Nanobody variants against a Paracoccaceae regulator of ribonuclease activity B domain-containing protein

Target sequence: MDLKQQKAETEQVFREIQSMESLPEKACINFQFVTDEPKADWDGFTEAAEAAGYTVEWYEADDEDDEDCLEITTGPVVLTFENLWAEEEKLTLMAAIYGFIADGWGFFEEE

Starting nanobody (VHH) sequence: EVQLLESGGGEVQPGGSLRLSCAASGFTFSEYAMSWYRQAPGKQREWVSIILKSGSTLYAESVKGRFTISRDNAKNTLYLQMSSLRAEDTAVYYCARLDFWAWVGRRLPYHAYWGQGTLVTVKP

Modelled complex:
């Protein structure tokens, strides 16, 4: 796991969006996690994330060539790179305990 | 109910062009980011392009310079103009409405509305 590289990639992408858009002040952040391990602990990761205050949804793949995933959503946060990365790092480390890999992120404005 | 109906797929020779359309209904089209994805047989679905509600566009590196995403908010229609088509562009192409202000990352957002897709076949 290379958290320094992951951080740099997230910052590059976030700054690119920021350069094209006037971002909302606050947003909920959604993260996707996938696994290729048969022994990954779906229930364990869900329980840990919910205990930490996140909303968790399980999604079944549309076909056999795609992956099932967990989507984890924060409550509203002030939308800065620093806050995005704080959430991403926390969840990436948690996911690894249960056999999951960070796969993507996005955000949406609540009201 | 949200509906997304893709059309315009078909068979084309290498170097050819196609224009895909996605007719949207059941929501206020102009208020959402819209995206194209594709899935080749035996491969994971991959992102192709996004157009944000502001009109800003982003493209996957593999299609930059060859594909153009656009939208017509008056007609509730998303477009993908494809040119200089190659065999590796053969895939089912999907229109997506994203429930995100923006989506960025390495893989598809599953928390979205999808059409049923339109097949593009580029002959070898």
């Amino acid at each position: 796991m290379d958290l320094k590289q992951q951080k740099a990639e997230t910052e590059q992408v976030f700054r690119e969006i920021q350069s094209m858009e006037s971002l909302p002040e606050k947003a909920c952040i959604n993260f996707q996690f996938v696994t290729d391990e048969p022994k990954a602990d779906w229930d364990g990761f869900t329980e840990a994330a919910e205990a930490a205050g996140y909303t968790v949804e399980w999604y079944e793949a549309d076909d056999e060539d795609d992956e099932d995933c967990l989507e984890i959503t924060t409550g509203p946060v002030v939308l800065t790179f620093e806050n995005l990365w704080a959430e991403e790092e926390k969840l990436t480390l948690m996911a690894a305990i249960y056999g999951f890999i960070a796969d993507g992120w996005g955000f949406f404005e609540e009201e | 109910e949200v509906q997304l109906l893709e059309s315009g797929g078909g068979e084309v020779q290498p170097g050819g062009s196609l224009r895909l359309s996605c007719a949207a209904s059941g929501f206020t089209f102009s208020e959402y980011a819209m995206s194209w994805y594709r899935q080749a047989p035996g491969k994971q679905r991959e992102w192709v392009s996004i157009i944000l509600k502001s009109g800003s566009t982003l493209y996957a590196e593999s299609v930059k310079g060859r594909f153009t995403i656009s939208r017509d908010n008056a007609k509730n229609t998303l477009y993908l103009q494809m040119s200089s088509l190659r065999a590796e562009d053969t895939a089912v192409y999907y229109c997506a409405r994203l429930d995100f202000w923006a989506w960025v990352g390495r893989r598809l957002p599953y928390h979205a509305y999808w059409g049923q897709g339109t097949l593009v076949t580029v002959k070898p």

Residues are numbered sequentially along each chain, not by an antibody scheme. The site on the target has a helical part (Val13 to Met20), a group of strands, and neighbouring loops rich in acidic residues. The nanobody's CDR3 pairs, backbone to backbone, with the target strand carrying Trp105 and Phe107, while CDR2 lies against target Glu16, Met20 and Glu21. Nothing here is measured: all structures and outcomes are computed predictions. Each mutant is made from, and compared with, the best design so far, called the reference.

Gly105→Pro changes a CDR3 residue that only grazes target Asp103 and Gly104. The mutant scores below the starting design and is set aside. It cannot be placed on the target with confidence, so contacts offer no explanation; the loop may need a backbone shape that glycine adopts easily.

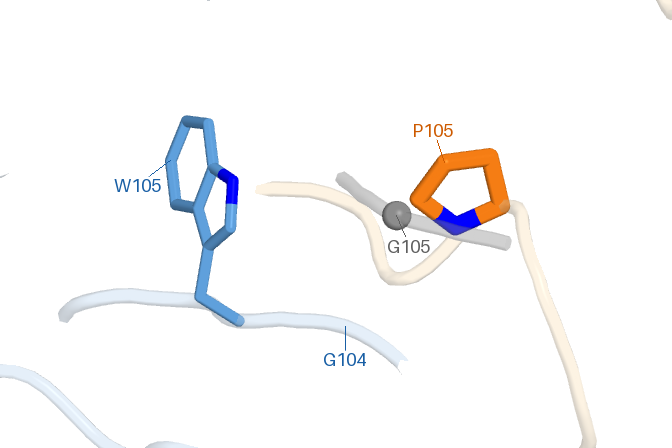
Gly105→Pro beside target Gly104 and Trp105, with the old residue gray, the new one orange and the target's residues blue. Only one of the repeated predictions is pictured each time, with dashes for its possible hydrogen bonds; the text goes by what most predictions agree on, which may be fewer bonds.

Phe100→Val shrinks a CDR3 side chain that rests on target Asn30, Gly106, Phe107 and Phe108. Predicted binding is about the same, and the reference stays. Valine keeps only the Phe108 contact, while binder Arg107 gains one with target Val34. The ring's wider reach appears dispensable.

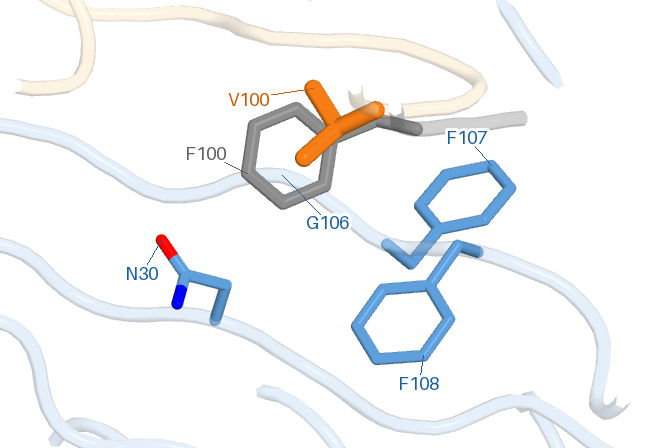
Phe100→Val with target Asn30, Gly106, Phe107 and Phe108.

Leu58→Arg, Trp101→Ile and Tyr110→Ala come together. In CDR2, Leu58 touches target Glu16 and Met20. In CDR3, Trp101 contacts target Glu21, Leu23, Pro24, Phe107 and Glu109, and Tyr110 lies against target Tyr59. The mutant scores above the reference and replaces it. Arg58 only brushes target Val13, Ile101 meets target Pro24, Phe107 and Phe108, and Ala110 still reaches Tyr59. Both CDR3 positions keep their backbone hydrogen bonds, to target Phe107 and Glu71 respectively.

Elsewhere, binder Ser54 gains a hydrogen bond to the target Met20 backbone and Ala102 reaches target Ile17, while binder Trp103 leaves target Gly104 and His111 loses its bond to Tyr59. The two large aromatics seem unnecessary, but no single mutation can take the credit.

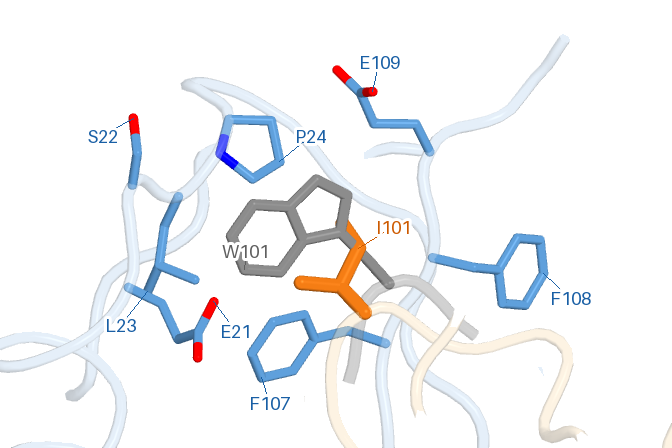
Trp101→Ile with target Glu21 to Pro24 and Phe107 to Glu109.

Ala102→Val enlarges a CDR3 residue that touches target Ile17 and Phe107 and pairs with the Phe107 backbone. Predicted binding is weaker, so alanine stays. Valine keeps those contacts, but binder Ile101 stops packing against Phe107 and Ser54 loses its bond to target Met20. A branched side chain may displace its neighbours in this tight spot.

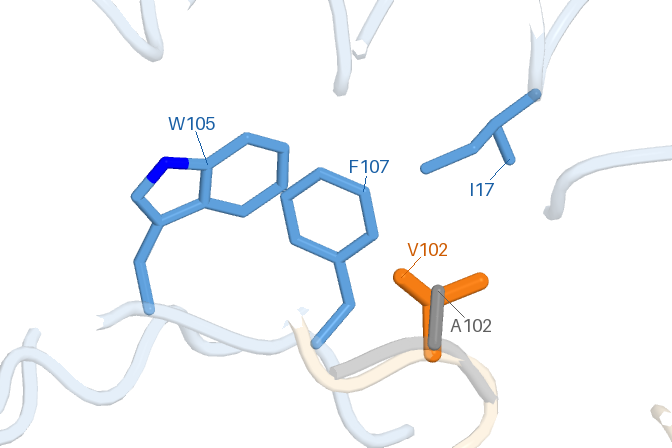
Ala102→Val with target Ile17, Trp105 and Phe107.

Phe100→Ser, Ala102→Trp and Leu108→Gly all fall in CDR3. Phe100 covers target Asn30 and Gly106 to Phe108, Ala102 meets target Ile17 and Phe107, and the Leu108 backbone bonds to target Gln32. The combination scores far below the reference and is dropped. Ser100 makes little contact, Trp102 and Gly108 keep their predecessors' partners, and binder Ser54 and Ser56 lose contacts with target Met20. Lost packing, crowding and a looser loop could each contribute; their effects cannot be separated.

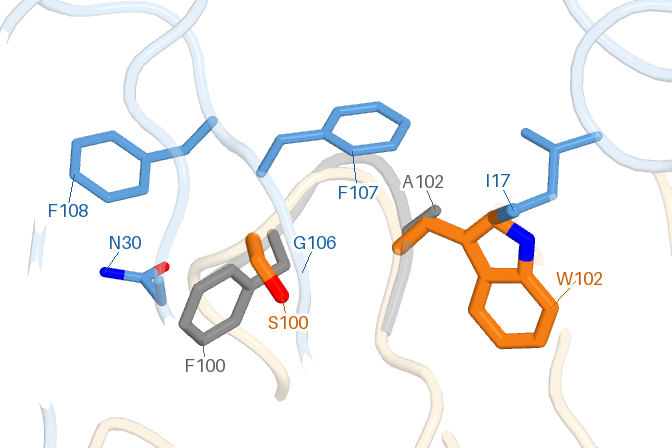
Ala102→Trp and Phe100→Ser with target Ile17, Asn30 and Gly106 to Phe108.

Gly105→Leu adds a hydrophobic side chain where CDR3 skims target Asp103 and Gly104. Predicted binding is far weaker, and glycine is retained. No reliable bound arrangement emerges. With proline also unfavourable, the position probably needs glycine's small size or backbone freedom.

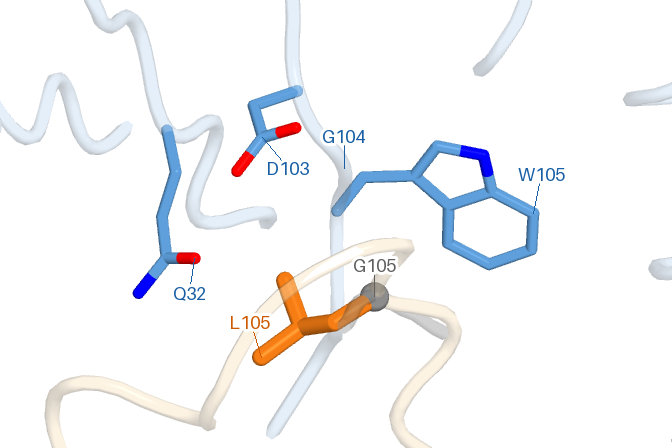
Gly105→Leu with target Gln32, Asp103, Gly104 and Trp105.

His111→Ala removes a CDR3 ring that hydrogen-bonds to target Glu57. This mutant scores far below the reference and is discarded. Its placement is too uncertain to read contacts from, but a sizeable side chain capable of hydrogen bonding may help seat this end of the loop.

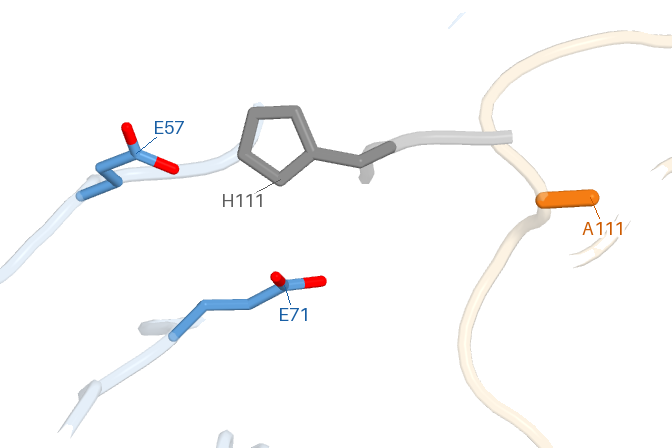
His111→Ala, laid onto the reference's pose, with target Glu57 and Glu71.

Leu108→Ile moves the branch point of a CDR3 residue whose backbone bonds to target Gln32. Predicted binding weakens, and the reference stands. The bond persists, so the contacts do not explain the result; branching next to the backbone may suit the loop's shape less well.

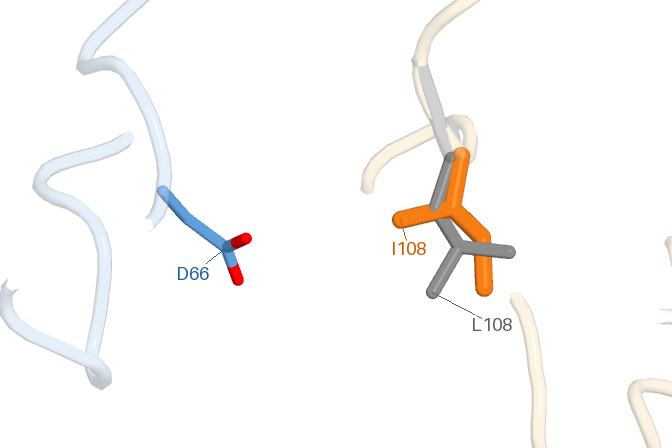
Leu108→Ile near target Asp66.

Phe100→Gly, Val104→Tyr and Ala110→Ser are combined in CDR3. Phe100 lies over target Asn30 and Gly106 to Phe108. Val104 touches target Val13 and Trp105 and pairs with the latter's backbone, while Ala110 contacts target Tyr59 and Glu71. The mutant scores far below the reference and is not kept. The prediction settles on no dependable complex. Glycine at 100 could slacken the loop, but the loss cannot be assigned to one mutation.

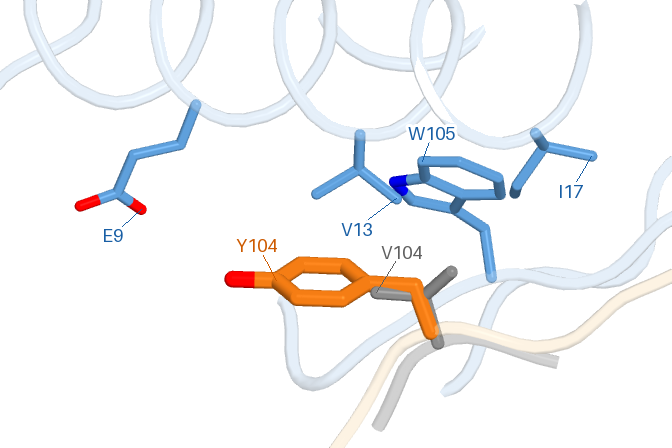
Val104→Tyr with target Glu9, Val13, Ile17 and Trp105.

Leu108→Pro places a ring in the CDR3 backbone where it bonds to target Gln32. Predicted binding is far stronger, and this becomes the reference. The Gln32 bond remains, and the changes appear elsewhere. Binder Arg58 forms a salt bridge with target Glu16, Ser56 takes over Ser54's bond to the target Met20 backbone, and Trp103 regains target Gly104. Binder Arg107 stops packing against target Glu67, and His111 loses its bond to target Glu57. Proline restricts backbone rotation and may hold CDR3 in a shape that seats both loops better.

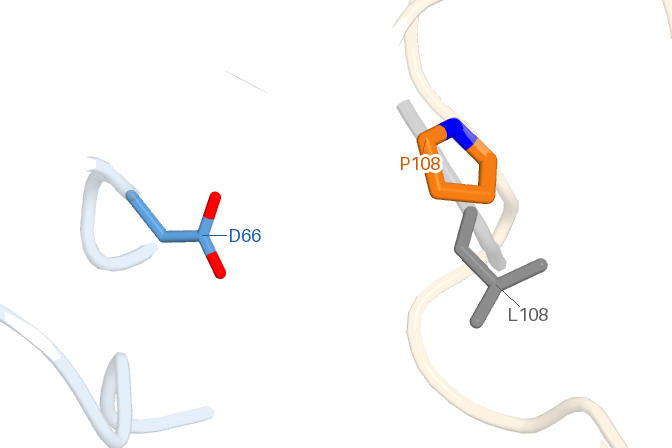
Leu108→Pro near target Asp66.

Val104→Met lengthens the CDR3 side chain lying against target Val13 and Trp105. It scores far below the reference, so valine stays. Methionine keeps these partners and adds target Ile17, and binder His111 regains target Glu57. However, binder Ser56 loses its hydrogen bonds to target Met20 and Glu21, and Trp103 leaves target Gly104. Reaching toward Ile17 may shift the binder at CDR2's expense.

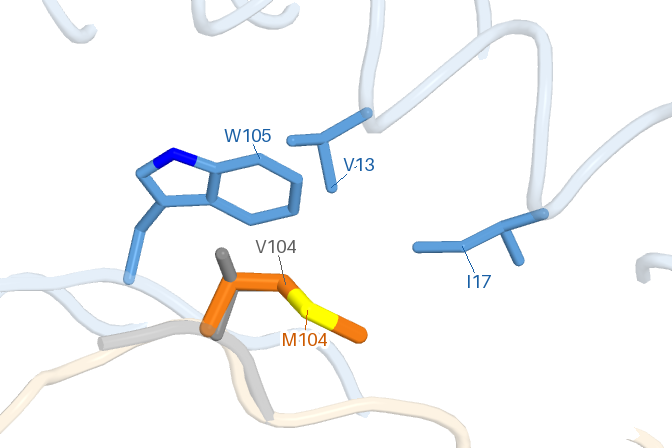
Val104→Met with target Val13, Ile17 and Trp105.

Ser56→Gly strips the side chain from a CDR2 residue that touches target Met20 and hydrogen-bonds to its backbone and to target Glu21. The mutant scores above the reference and is carried forward. Gly56 hardly reaches Met20, but binder Ser54 now bonds to the Met20 backbone and adds packing and a backbone hydrogen bond with Glu21. Glycine probably lets the loop settle so that its neighbour engages more fully.

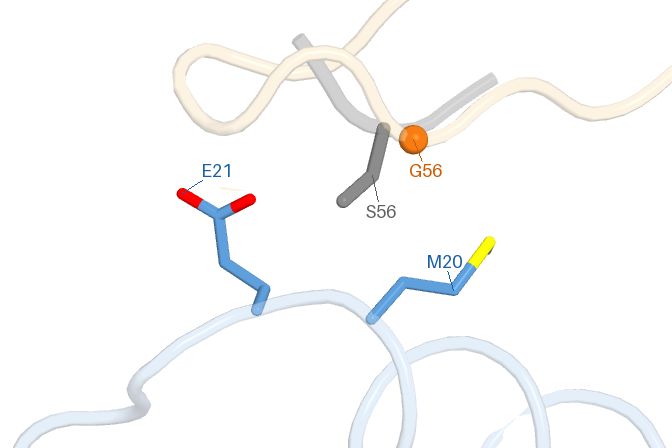
Ser56→Gly with target Met20 and Glu21.

Thr57→Phe alters a CDR2 residue in only marginal contact with target Glu16 and Met20. Predicted binding is essentially unchanged, and threonine is kept. Phenylalanine makes no more contact, which suggests that this side chain points away from the interface.

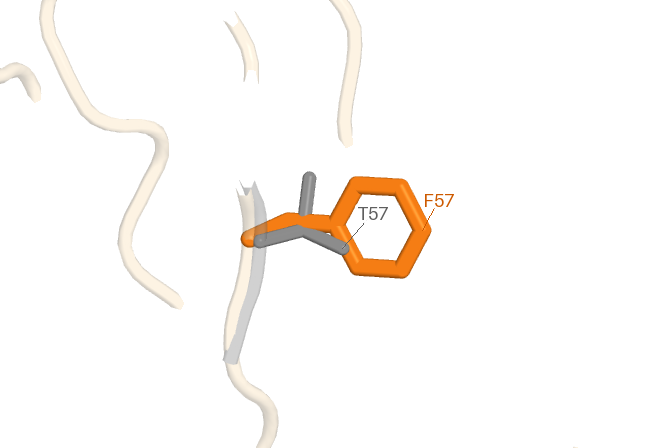
Thr57→Phe, with no target residue close enough to be drawn.

Phe100→Tyr adds a hydroxyl to the CDR3 ring covering target Asn30 and Gly106 to Phe108. The mutant scores about level with the reference, which stays. Tyrosine touches the same residues, and its hydroxyl apparently adds nothing useful.

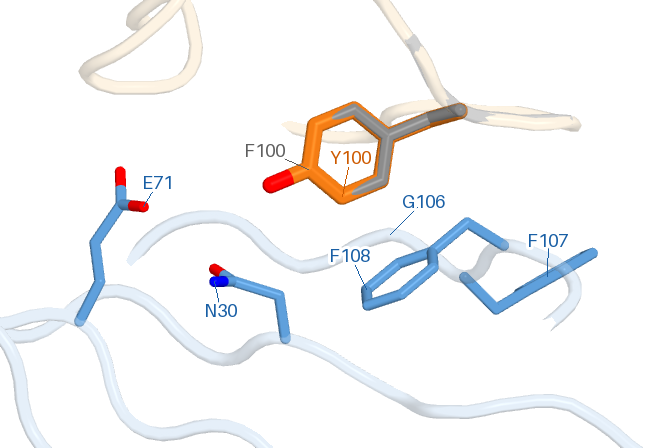
Phe100→Tyr with target Asn30, Glu71 and Gly106 to Phe108.

His111→Trp enlarges a CDR3 ring that now rests on target Tyr59 and hydrogen-bonds to it. Predicted binding holds about steady, and histidine remains. Tryptophan bonds to target Glu57 and Tyr59 and shifts its packing to target Phe108. Unlike alanine, both residues offer an aromatic ring with a hydrogen-bond donor, which may be what this surface needs.

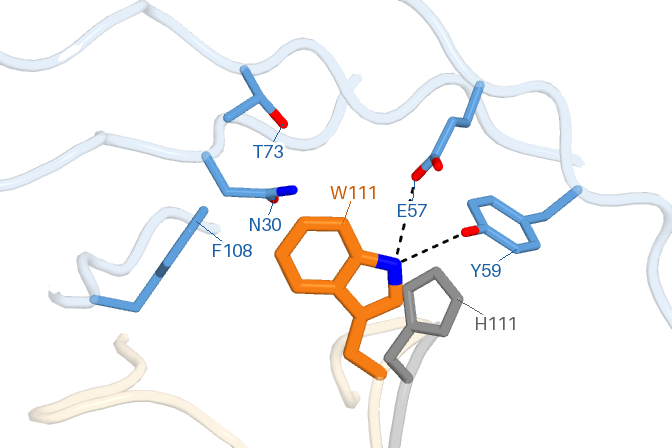
His111→Trp with target Asn30, Glu57, Tyr59, Thr73 and Phe108.

Val104→Tyr, now alone, replaces the CDR3 valine against target Val13 and Trp105. It scores about the same as the reference and is not adopted. Tyrosine preserves both contacts and the backbone pairing, so methionine's penalty probably reflects shape or placement more than size. The result also casts suspicion on the other mutations in the earlier Val104→Tyr combination, although the reference has since changed.

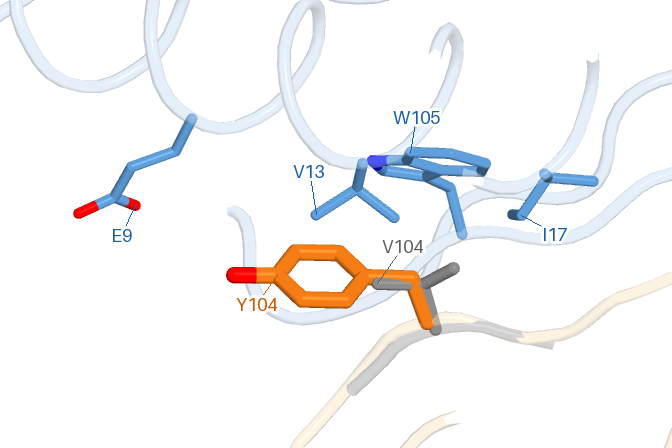
Val104→Tyr beside target Glu9, Val13, Ile17 and Trp105.

Arg58→Trp replaces a CDR2 residue that lies along target Val13, Glu16 and Met20 and forms a salt bridge with Glu16. Predicted binding is far weaker, and arginine stays. Tryptophan contacts target Ile17 and Met20, and binder Ser54 stops packing against target Glu21. Losing the charge pair is a likely cause, perhaps compounded by the rigid ring's fit against the helix.

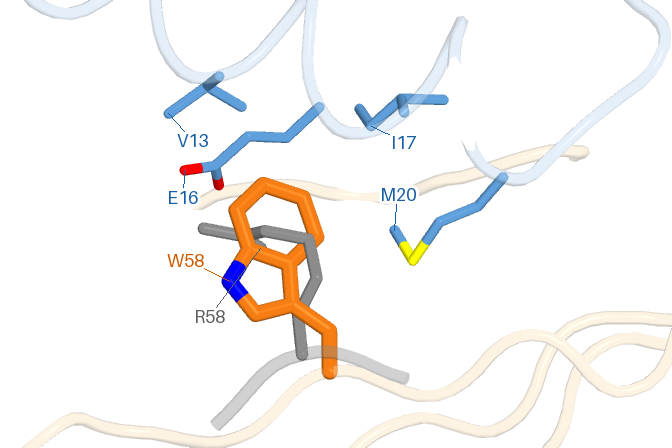
Arg58→Trp with target Val13, Glu16, Ile17 and Met20.

The best design carries Ser56→Gly, Leu58→Arg, Trp101→Ile, Leu108→Pro and Tyr110→Ala. It scores far above the start, and its interface is predicted with confidence.

Final sequence: EVQLLESGGGEVQPGGSLRLSCAASGFTFSEYAMSWYRQAPGKQREWVSIILKSGGTRYAESVKGRFTISRDNAKNTLYLQMSSLRAEDTAVYYCARLDFIAWVGRRPPAHAYWGQGTLVTVKP

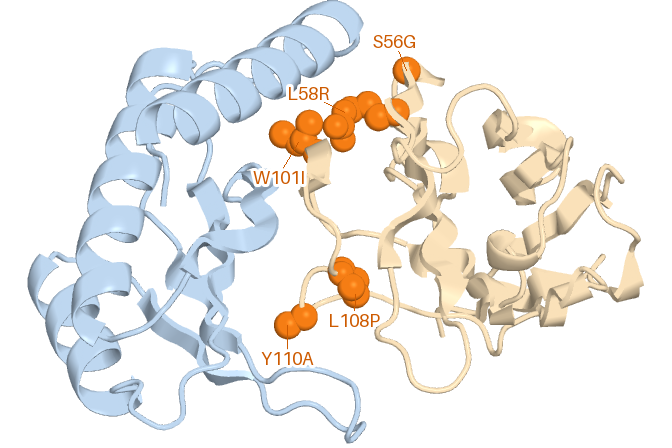
The final complex, with the target pale blue, the binder pale orange and the side chains that differ from the start as orange spheres.

The predictions favor a binder whose CDR3 pairs with the target strand at Trp105 and Phe107, through the backbones of binder positions 101, 102 and 104, with Trp103 packed alongside. Isoleucine serves at 101, a small alanine is preferred at 102, and valine or tyrosine suits 104. Position 100 accepts phenylalanine, tyrosine or valine, and alanine suffices at 110. Loop shape appears to matter greatly, with glycine favored at 105 and proline at 108, while 111 does best with a hydrogen-bonding ring near target Glu57 and Tyr59.

In CDR2, the predictions favor arginine at 58 opposite target Glu16, and glycine at 56 with Ser54 engaging target Met20 and Glu21. At the rim, binder Gln39, Gln44 and Arg106 meet target Asp63, Glu67 and Asp103, though no mutant tests these pairs. The changes to avoid, as modelled, are added bulk at 102, methionine at 104, proline or leucine at 105, isoleucine at 108, alanine at 111 and tryptophan at 58.